Antibody Fv designs against a Sodaliphilus pleomorphus protein

The target was a large polyvalent protein-associated domain-containing protein from Sodaliphilus pleomorphus, of which the sequence used may be a single domain. Its site was mostly helical, with neighbouring loops, and mixed charged side chains with aromatic and aliphatic ones. Everything said here about structures and binding was computed, not measured.

Target sequence: MIPEWVKHTWLMLQRLIRDCDYYLGCGNRCAKHLWARDEEAQITEMRKLLAELPDEYKPEWLTSKKIDVYESKMLNLQPVVL

Starting Fv: VH: EVQLVESGGGLIQPGGSLRLSCAASGFTFSSYAMSWVRQAPGKGLEWVSVIDDRGNIAYADSVKGRFTISRDNSKNTLYLQMSSLRAEDTAVYYCARELDFALDYWGQGTMVTVSS VL: DIQMTQSPFTLSASVGDRVTITCRASQSIFFFLNWYQQKPGKAPKLLIYAADNLQSGVPSRFSGSESGTDFTLTISSLQPEDFATYYCQQSFSSGWTFGQGTKVEIK

Modelled complex:
């Protein structure tokens, strides 16, 4: 039985992911499209939520490495090798 | 109470254009993502497009390039501008509110018929 | 796009029966699966969101479950108002898709 707070966290993570994908695509890198309205704050929230989940409830669709890739692309840092 | 009322449907010839409207009330419209979903007569449901509270937009492949979703938060109204209409676009078009990746309230729909 | 395959296409049942409708996704959608009920001439109504969460105001005889890419809607004791068409819908991918529907009819 998956706790309700875990499901709410998963839903929030998916919203943050959808916003990042839009920002990097059709959103033309405009921060107003992000939930946090700021690139660094968006990435920080994704990491916080992922870290709060117990290992058994980590989502399969979002890893720490995938968040690193979002950070690199959104903040124009050195490319993360895929 | 949440209410969604679609309008603007009608009979149009292939290649024509039509704009659908959805008047929303009973909730803070500007805080919710909104979708269009259509249903051809006697057929199942097909998601068409979404616009969220930050203006992020997605379209089904079947309508990309022909349909444009928009919203006017000052009028609590969702729009669907349809162009280059085809017979397969014939359907009832529903306006629906999105909460947590689900469509929790629906309007009663407006009928669009594309026929010679 | 992710294809959603419902079965059965049509189901005949009597009041009081346990009804089970299944939906299979063509790839993993995790828990991003919703169930809707639609009566003739009416708009769809959300029943279940996030695979197994009952929407507010929906009777407790409705339940959802998942196993891998297989999703199930169960009506524990069918009532007269439950004769309708049921749709599953994935919300994981931006190109949201519905199953073809399952019509539940009076036997």
């Amino acid at each position: 039985m998956i706790p309700e707070w875990v499901k709410h966290t998963w839903l929030m993570l998916q919203r943050l992911i959808r916003d990042c994908d839009y920002y990097l695509g059709c959103g033309n890198r405009c921060a107003k499209h992000l939930w946090a309205r700021d690139e660094e704050a968006q990435i920080t929230e994704m990491r916080k939520l992922l870290a709060e989940l117990p290992d058994e409830y980590k989502p399969e669709w979002l890893t720490s490495k995938k968040i690193d890739v979002y950070e690199s692309k959104m903040l124009n840092l050195q490319p993360v090798v895929l | 109470e949440v209410q969604l009322v679609e309008s603007g449907g009608g009979l149009i010839q292939p290649g024509g254009s039509l704009r659908l409207s959805c008047a929303a009330s009973g909730f803070t419209f500007s805080s919710y993502a909104m979708s269009w979903v259509r249903q051809a007569p006697g057929k199942g449901l097909e998601w068409v497009s979404v616009i969220d509270d930050r203006g992020n937009i997605a379209y089904a492949d079947s309508v990309k390039g022909r349909f444009t979703i928009s919203r006017d938060n000052s009028k609590n109204t969702l729009y669907l501008q349809m162009s280059s209409l085809r017979a397969e676009d014939t359907a009832v078009y529903y306006c629906a509110r999105e909460l947590d990746f689900a469509l929790d309230y629906w309007g009663q729909g407006t009928m669009v018929t594309v026929s010679s | 796009d992710i294809q959603m395959t419902q079965s059965p296409f049509t189901l005949s049942a009597s009041v009081g029966d346990r009804v089970t409708i299944t939906c299979r996704a063509s790839q993993s959608i995790f828990f991003f699966l919703n169930w809707y009920q639609q009566k003739p001439g009416k708009a769809p109504k959300l029943l279940i969101y996030a695979a197994d969460n009952l929407q507010s105001g929906v009777p407790s005889r409705f339940s959802g479950s998942e196993s891998g890419t297989d999703f199930t809607l169960t009506i524990s004791s069918l009532q007269p108002e439950d004769f309708a068409t049921y749709y599953c819908q994935q919300s994981f991918s931006s190109g949201w898709t519905f199953g073809q529907g399952t019509k539940v009819e009076i036997k």

Numbering runs sequentially along each chain. Binder residues are marked VH or VL, and unmarked residues belong to the target. At the start, CDR-H2 lay against D19, Y22 and H33, CDR-H3 met the helical stretch from L11 to R18, and the VL loops reached E4, K7, W10, L11, Q14, E60 and W61.

The first round combined VH F101V in CDR-H3 with VL F31G in CDR-L1. VH F101 had packed against L11, Q14, R15 and R18, and VL F31 against K7, W10 and L11. Prediction placed the pair far below the starting design. The variant could not be positioned reliably on the target. Removing both rings probably cost too much buried surface, though neither loss could be judged alone.

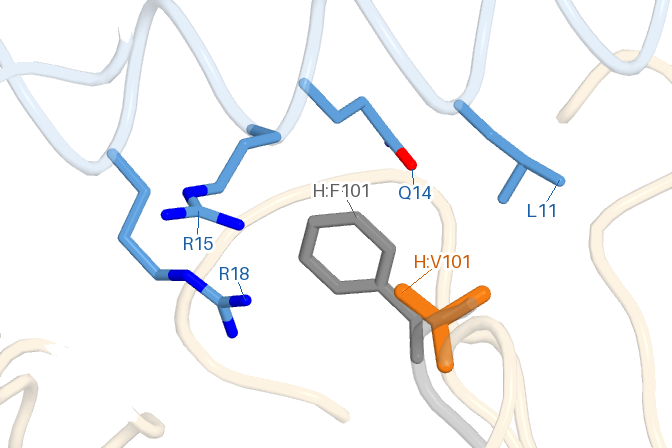
VH F101V beside L11, Q14, R15 and R18, with the old side chain gray, the new one orange and target residues blue. The close-ups each come from a single predicted structure, whose polar contacts are dashed; a bond that most other predictions lack is treated as absent in the text.

Round 2 made VH R54G/N56G in CDR-H2. VH R54 had formed a salt bridge with D19 and contacted H33 and W35, while VH N56 hydrogen-bonded to D19 and H33 and lay against Y22. Versus the starting design, the variant was predicted to bind far worse. No dependable binding arrangement emerged. The glycines removed side-chain bonding and may also have loosened the loop.

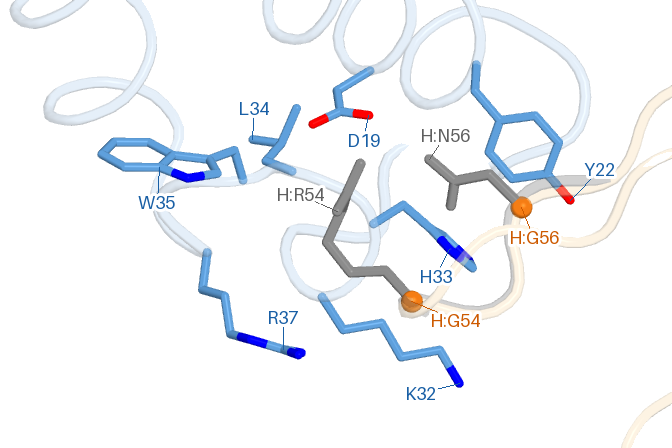
VH R54G/N56G laid onto the earlier design's pose, with D19, Y22 and K32 to R37 nearby.

Round 3 tried VH F101Q alone, replacing the ring that rested on L11, Q14, R15 and R18. Carrying it, the binder was improved in predicted binding and became the best design so far. The glutamine still packed on L11 and hydrogen-bonded to its backbone and to Q14. R18 lost its salt bridge with VH E98 but gained hydrogen bonds to the backbone of VL S91, F92 and S93 in CDR-L3. An amide seemed to suit this partly polar surface, and removing the ring may have freed R18 to reach VL.

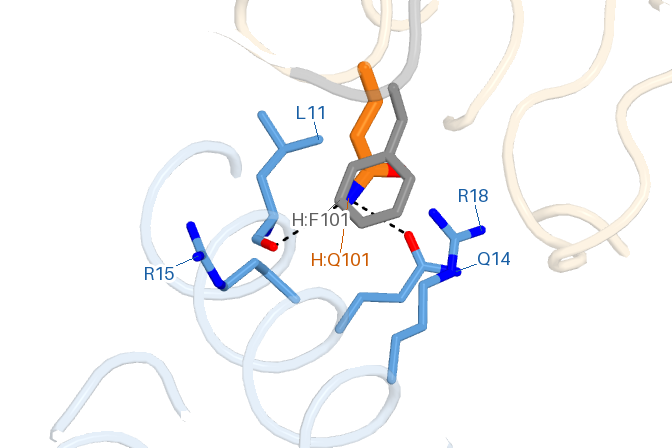
VH F101Q with L11, Q14, R15 and R18.

Round 4 paired VL F32L with VL D52N. VL F32 had touched W10, L11, Q14 and W61, and VL D52 in CDR-L2 had formed a salt bridge with K7. Were these adopted, the target was expected to be held more weakly than by the best design so far. The leucine reached only L11, and the asparagine made a neutral hydrogen bond to K7. VH R54 also traded its L34 and W35 contacts for a salt bridge with D19. Reduced aromatic packing, the lost charge at K7, or both could explain the decline.

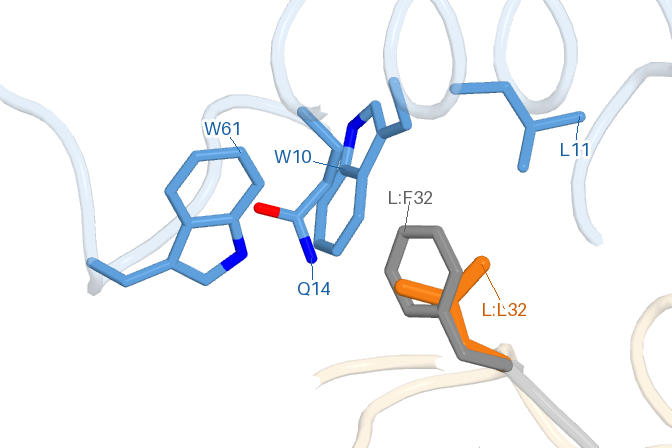
VL F32L with W10, L11, Q14 and W61.

Round 5 combined VH N56H, at the asparagine bonded to D19 and H33, with VL D52V, at the acid paired with K7. The variant's modelled grip was far looser than before. Its position on the target was too uncertain for contacts to be read. Valine cannot pair with a lysine's charge, and histidine may have fitted poorly where the smaller amide sat.

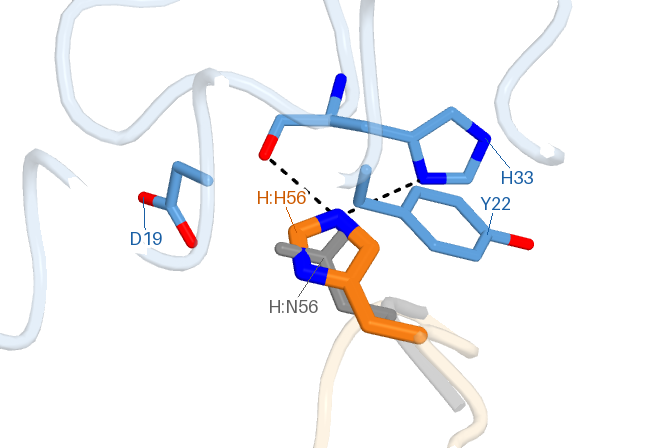
VH N56H near D19, Y22 and H33.

Round 6 made VH D53L/R54A. In the best design so far, VH D53 formed a salt bridge with R15. VH R54 lay along H33, L34, W35 and R37, hydrogen-bonding to the backbone of L34 and W35. The replacements left a far weaker predicted binder, with no trustworthy placement. Neither new side chain could supply those polar interactions, which plausibly mattered more than easing the repulsion of VH R54 by R15 and R37.

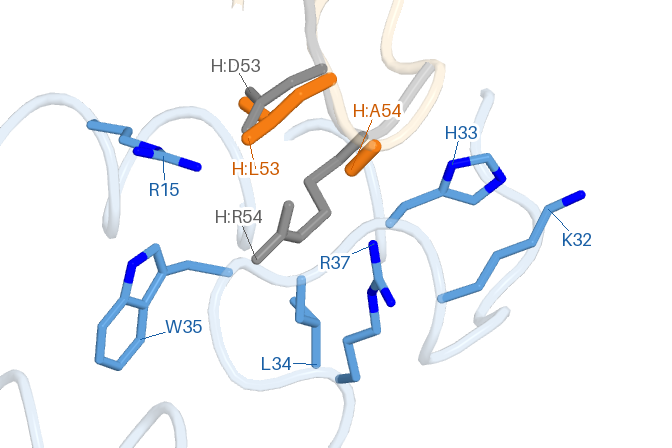
VH D53L/R54A with R15 and the K32 to R37 region.

Round 7 joined VH N56M to VL A50Q. VH N56 had bonded to D19 and H33 and packed on Y22, and the backbone of VL A50 had bonded to K7. The computation ranked the pair far below the best design so far. Methionine kept only the Y22 packing. The glutamine touched L11, but K7 lost its hydrogen bonds with both VL position 50 and VL N53. Nonpolar contact apparently did not make up for the bonds lost at the two ends of the site.

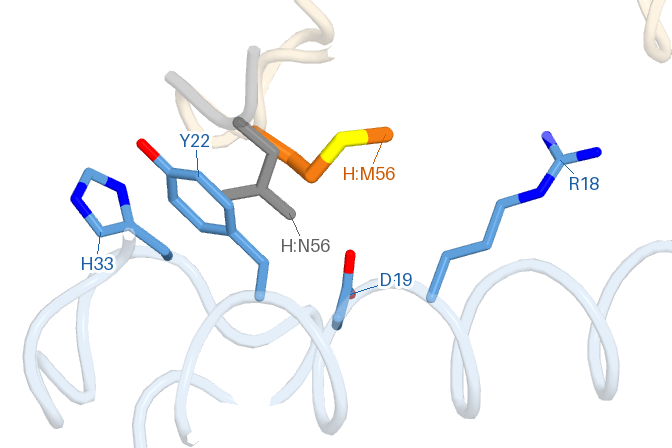
VH N56M with R18, D19, Y22 and H33.

Round 8 tested VH R54S with VL F31W. The arginine had stretched from H33 to R37, and the phenylalanine had covered I2, K7 and W10. Against the best design so far, predicted binding was far worse. Serine bonded to R15 and stayed on H33 but did not reach L34, W35 or R37. Tryptophan kept K7 and W10 and exchanged I2 for L11. The shortened VH side chain looked the likelier cause, although the larger ring was not tested separately.

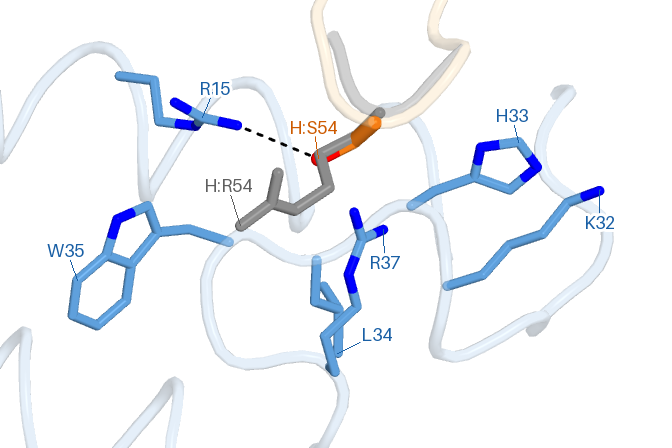
VH R54S with R15 and residues from K32 to R37.

Round 9 combined VH Q101F with VL S91G. The glutamine had bonded to L11 and Q14, and the serine's backbone to R18. With these replacements, the binder was severely impaired in modelled binding. The ring resumed its original packing and VH E98 paired with R18 again, but the glycine made no lasting contact and VH R54 lost its bonds to L34 and W35. Reversing round 3 presumably explained part of the drop, and a more flexible CDR-L3 may have added to it.

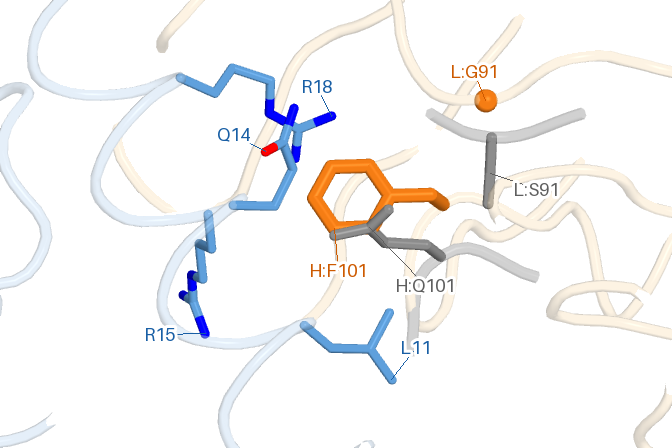
VH Q101F and VL S91G with L11, Q14, R15 and R18.

Round 10 paired VH R54L, at the arginine along H33 to R37, with VL F92L. VL F92 had packed on W61 and bonded through its backbone to Q14 and R18. If both were kept, the predicted hold on the target would be weaker. The VH leucine touched only L34, the VL leucine retained only the Q14 bond, and VH N56 lost its bond to D19. Leucine seemed unable to reproduce either the arginine's hydrogen bonding or the ring's reach.

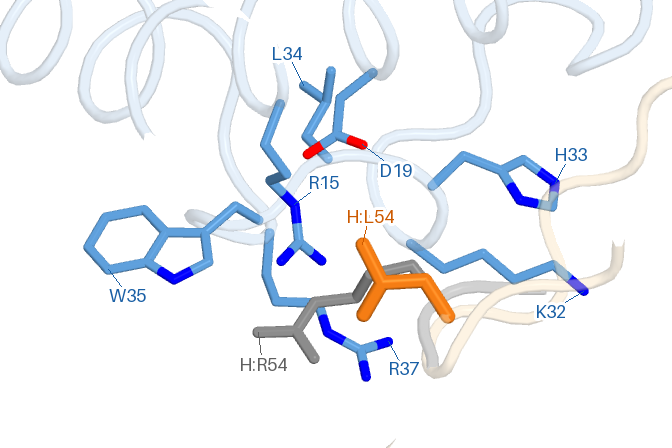
VH R54L with R15, D19 and the K32 to R37 region.

Round 11 made VH Q101H with VL F31V, replacing the amide at L11 and Q14 and the ring over I2, K7 and W10. The computed grip was about as tight as before, and the pair was not kept. Histidine preserved the bond to the L11 backbone and packed on L11, Q14 and R15. Valine touched only W10, which lost its contacts with VL F30 and F32. Either both replacements were tolerated or a gain at one offset a loss at the other.

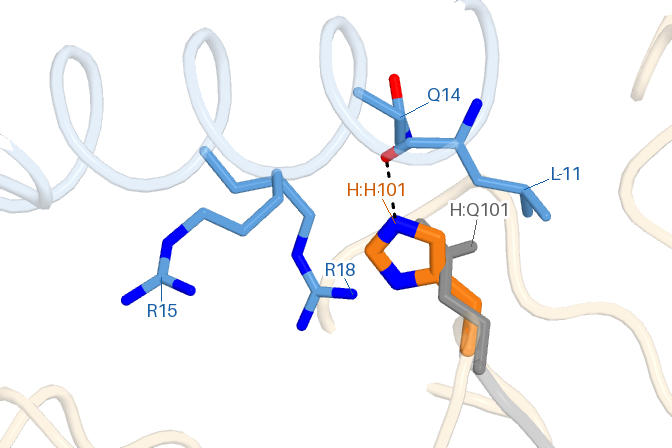
VH Q101H with L11, Q14, R15 and R18.

Round 12 combined VH R54T with VL F92Q, again replacing the arginine along H33 to R37 and the ring on W61. This left the Fv a much weaker binder in the prediction. Threonine bonded to R15 and H33 but fell short of L34, W35 and R37. The glutamine kept only the backbone bond to Q14, and VL F30 and F32 came away from W10. New hydrogen bonds, including one from VL Y49 to E4, apparently could not compensate.

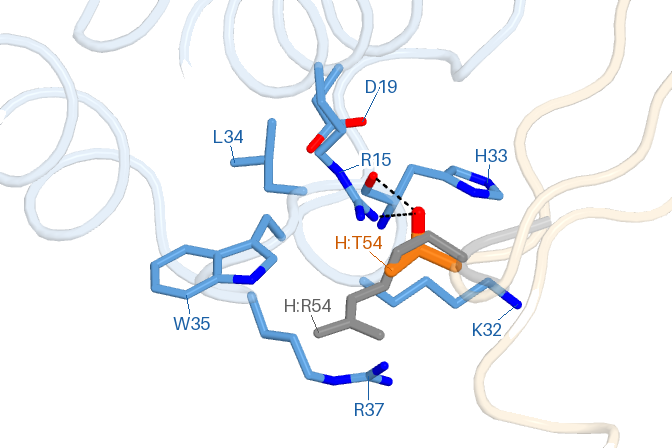
VH R54T with R15, D19 and residues from K32 to R37.

Round 13 tried VH Q101D alone, at the glutamine bonded to Q14 and the L11 backbone. Modelling put it below the best design so far. Aspartate packed on L11 and gained a salt bridge with R18, but both of the amide's hydrogen bonds disappeared, as did the bond between VL S93 and R18. A charged aspartate cannot donate a hydrogen bond to a backbone carbonyl, so donor capacity probably mattered more here than charge pairing.

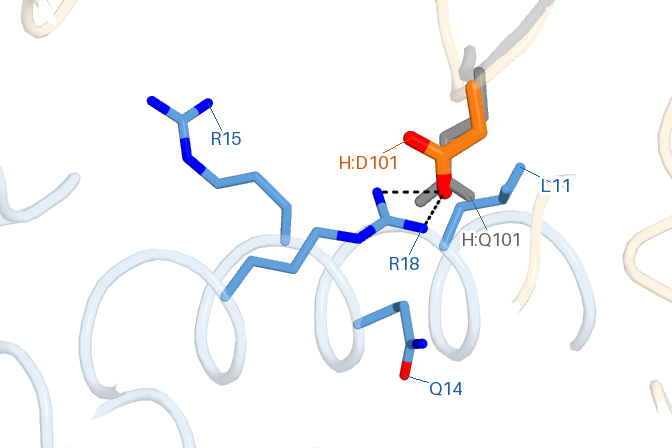
VH Q101D with L11, Q14, R15 and R18.

Round 14 made VH R54G/Q101F, replacing the arginine along H33 to R37 and the amide at L11 and Q14. Compared with the best design so far, the variant was expected to bind far worse. Glycine only grazed K32 and H33. Phenylalanine recovered its old packing without the hydrogen bonds, and VL F30 and F32 lost W10. The large drop was consistent with weakening both VH loops at once.

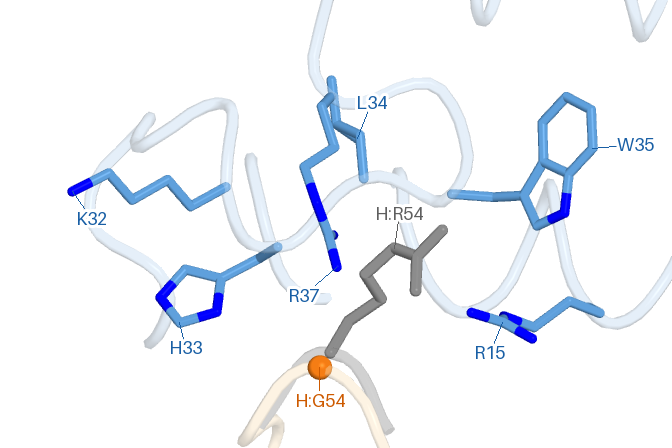
VH R54G with R15 and the K32 to R37 region.

Round 15 made VH G55H/A58Y in CDR-H2. The glycine had only brushed Y22 and H33, and the alanine had no consistent contact. Bearing both, the binder showed improved predicted binding and became the best design so far. The tyrosine packed on Y22 and the histidine's backbone bonded to H33, although VH N56 lost a bond to that residue. Added aromatic contact was a plausible reason, but neither replacement was isolated.

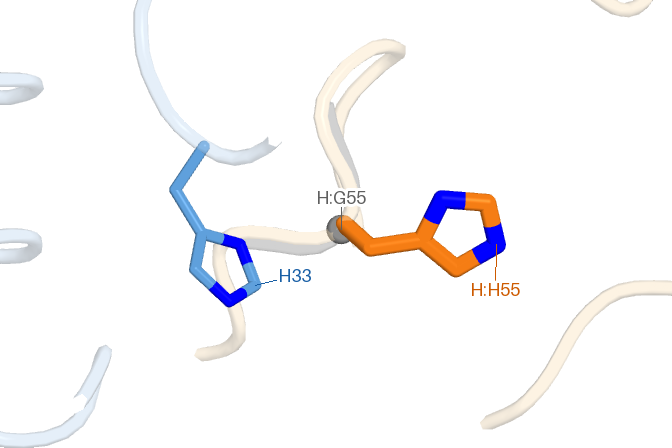
VH G55H beside H33.

Round 16 tested VL Y49F, at a framework tyrosine in marginal contact with E4 and H8. Were it adopted, the target was predicted to be held about equally tightly, so it was not carried forward. The phenylalanine made no persistent contact, and VH H55 lost its bond to H33. The tyrosine hydroxyl evidently contributed little at this edge.

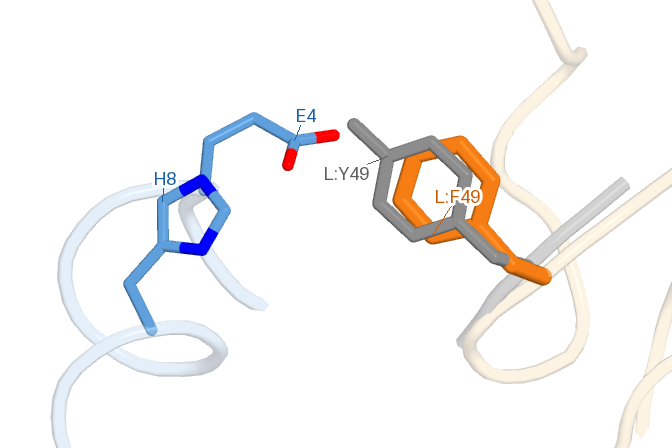
VL Y49F near E4 and H8.

Round 17 paired VH I57T with VL S94Y. The isoleucine's backbone had bonded to Y22, and the serine in CDR-L3 had scarcely reached R18. The variant's predicted grip was tighter than before, and both replacements were kept. Threonine preserved the Y22 bond, while the tyrosine packed on R18, possibly gaining from the attraction between an aromatic ring and a cation. VH N56 regained its bond to H33 as VH H55 lost its own. The credit could not be divided between the two replacements.

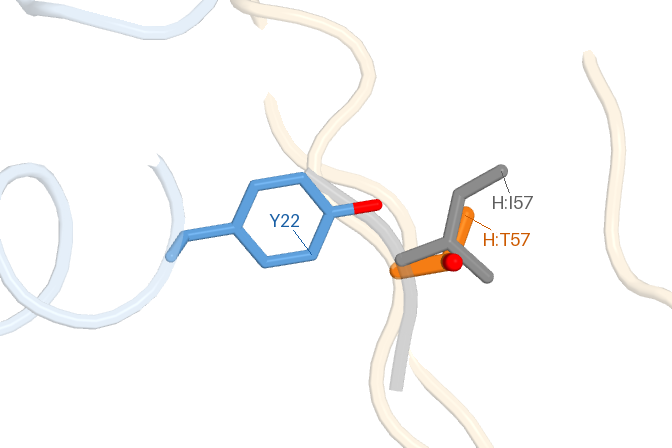
VH I57T beside Y22.

That design was the best overall, carrying VH G55H/I57T/A58Y/F101Q and VL S94Y. It had a confidently modelled interface and was predicted to bind far better than the start.

Final Fv: VH: EVQLVESGGGLIQPGGSLRLSCAASGFTFSSYAMSWVRQAPGKGLEWVSVIDDRHNTYYADSVKGRFTISRDNSKNTLYLQMSSLRAEDTAVYYCARELDQALDYWGQGTMVTVSS VL: DIQMTQSPFTLSASVGDRVTITCRASQSIFFFLNWYQQKPGKAPKLLIYAADNLQSGVPSRFSGSESGTDFTLTISSLQPEDFATYYCQQSFSYGWTFGQGTKVEIK

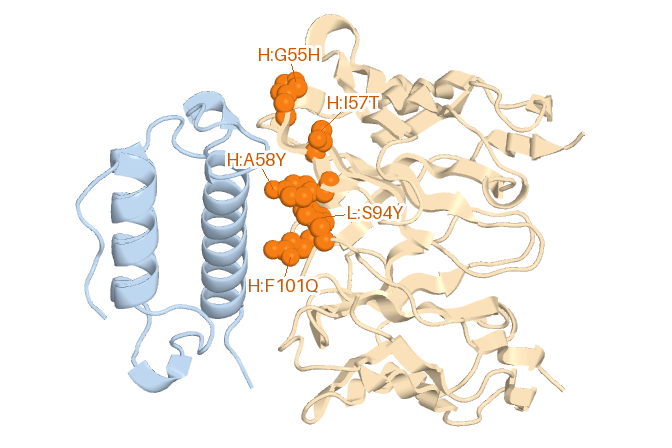
The final complex, with the target pale blue, the binder pale orange and side chains that differ from the start as orange spheres.

The predictions favored a CDR-H2 with a long arginine at VH 54 along H33 to R37, an asparagine at VH 56 bonding to D19 and H33, and an acid at VH 53 facing R15. Every variant that replaced VH R54 or N56 fared worse, though each carried a second replacement. At VH 101, a neutral polar side chain against L11 was preferred: glutamine outperformed phenylalanine and aspartate, and histidine appeared tolerable. The glutamine's hydrogen bonds were absent from the final model, however, so they may not fully explain its benefit.

On the VL side, the predictions favored keeping aromatic rings at positions 30, 32 and 92 around W10 and W61, and an acid at 52 opposite K7, while position 31 seemed more forgiving. Tyrosines at VH 58 and VL 94, against Y22 and R18, each arrived in a pair that improved predicted binding. The changes to avoid were shortening the CDR-H2 anchors, trading their polar groups for hydrophobic ones, shrinking the rings beside W61, and placing an acid at VH 101 to pair with R18.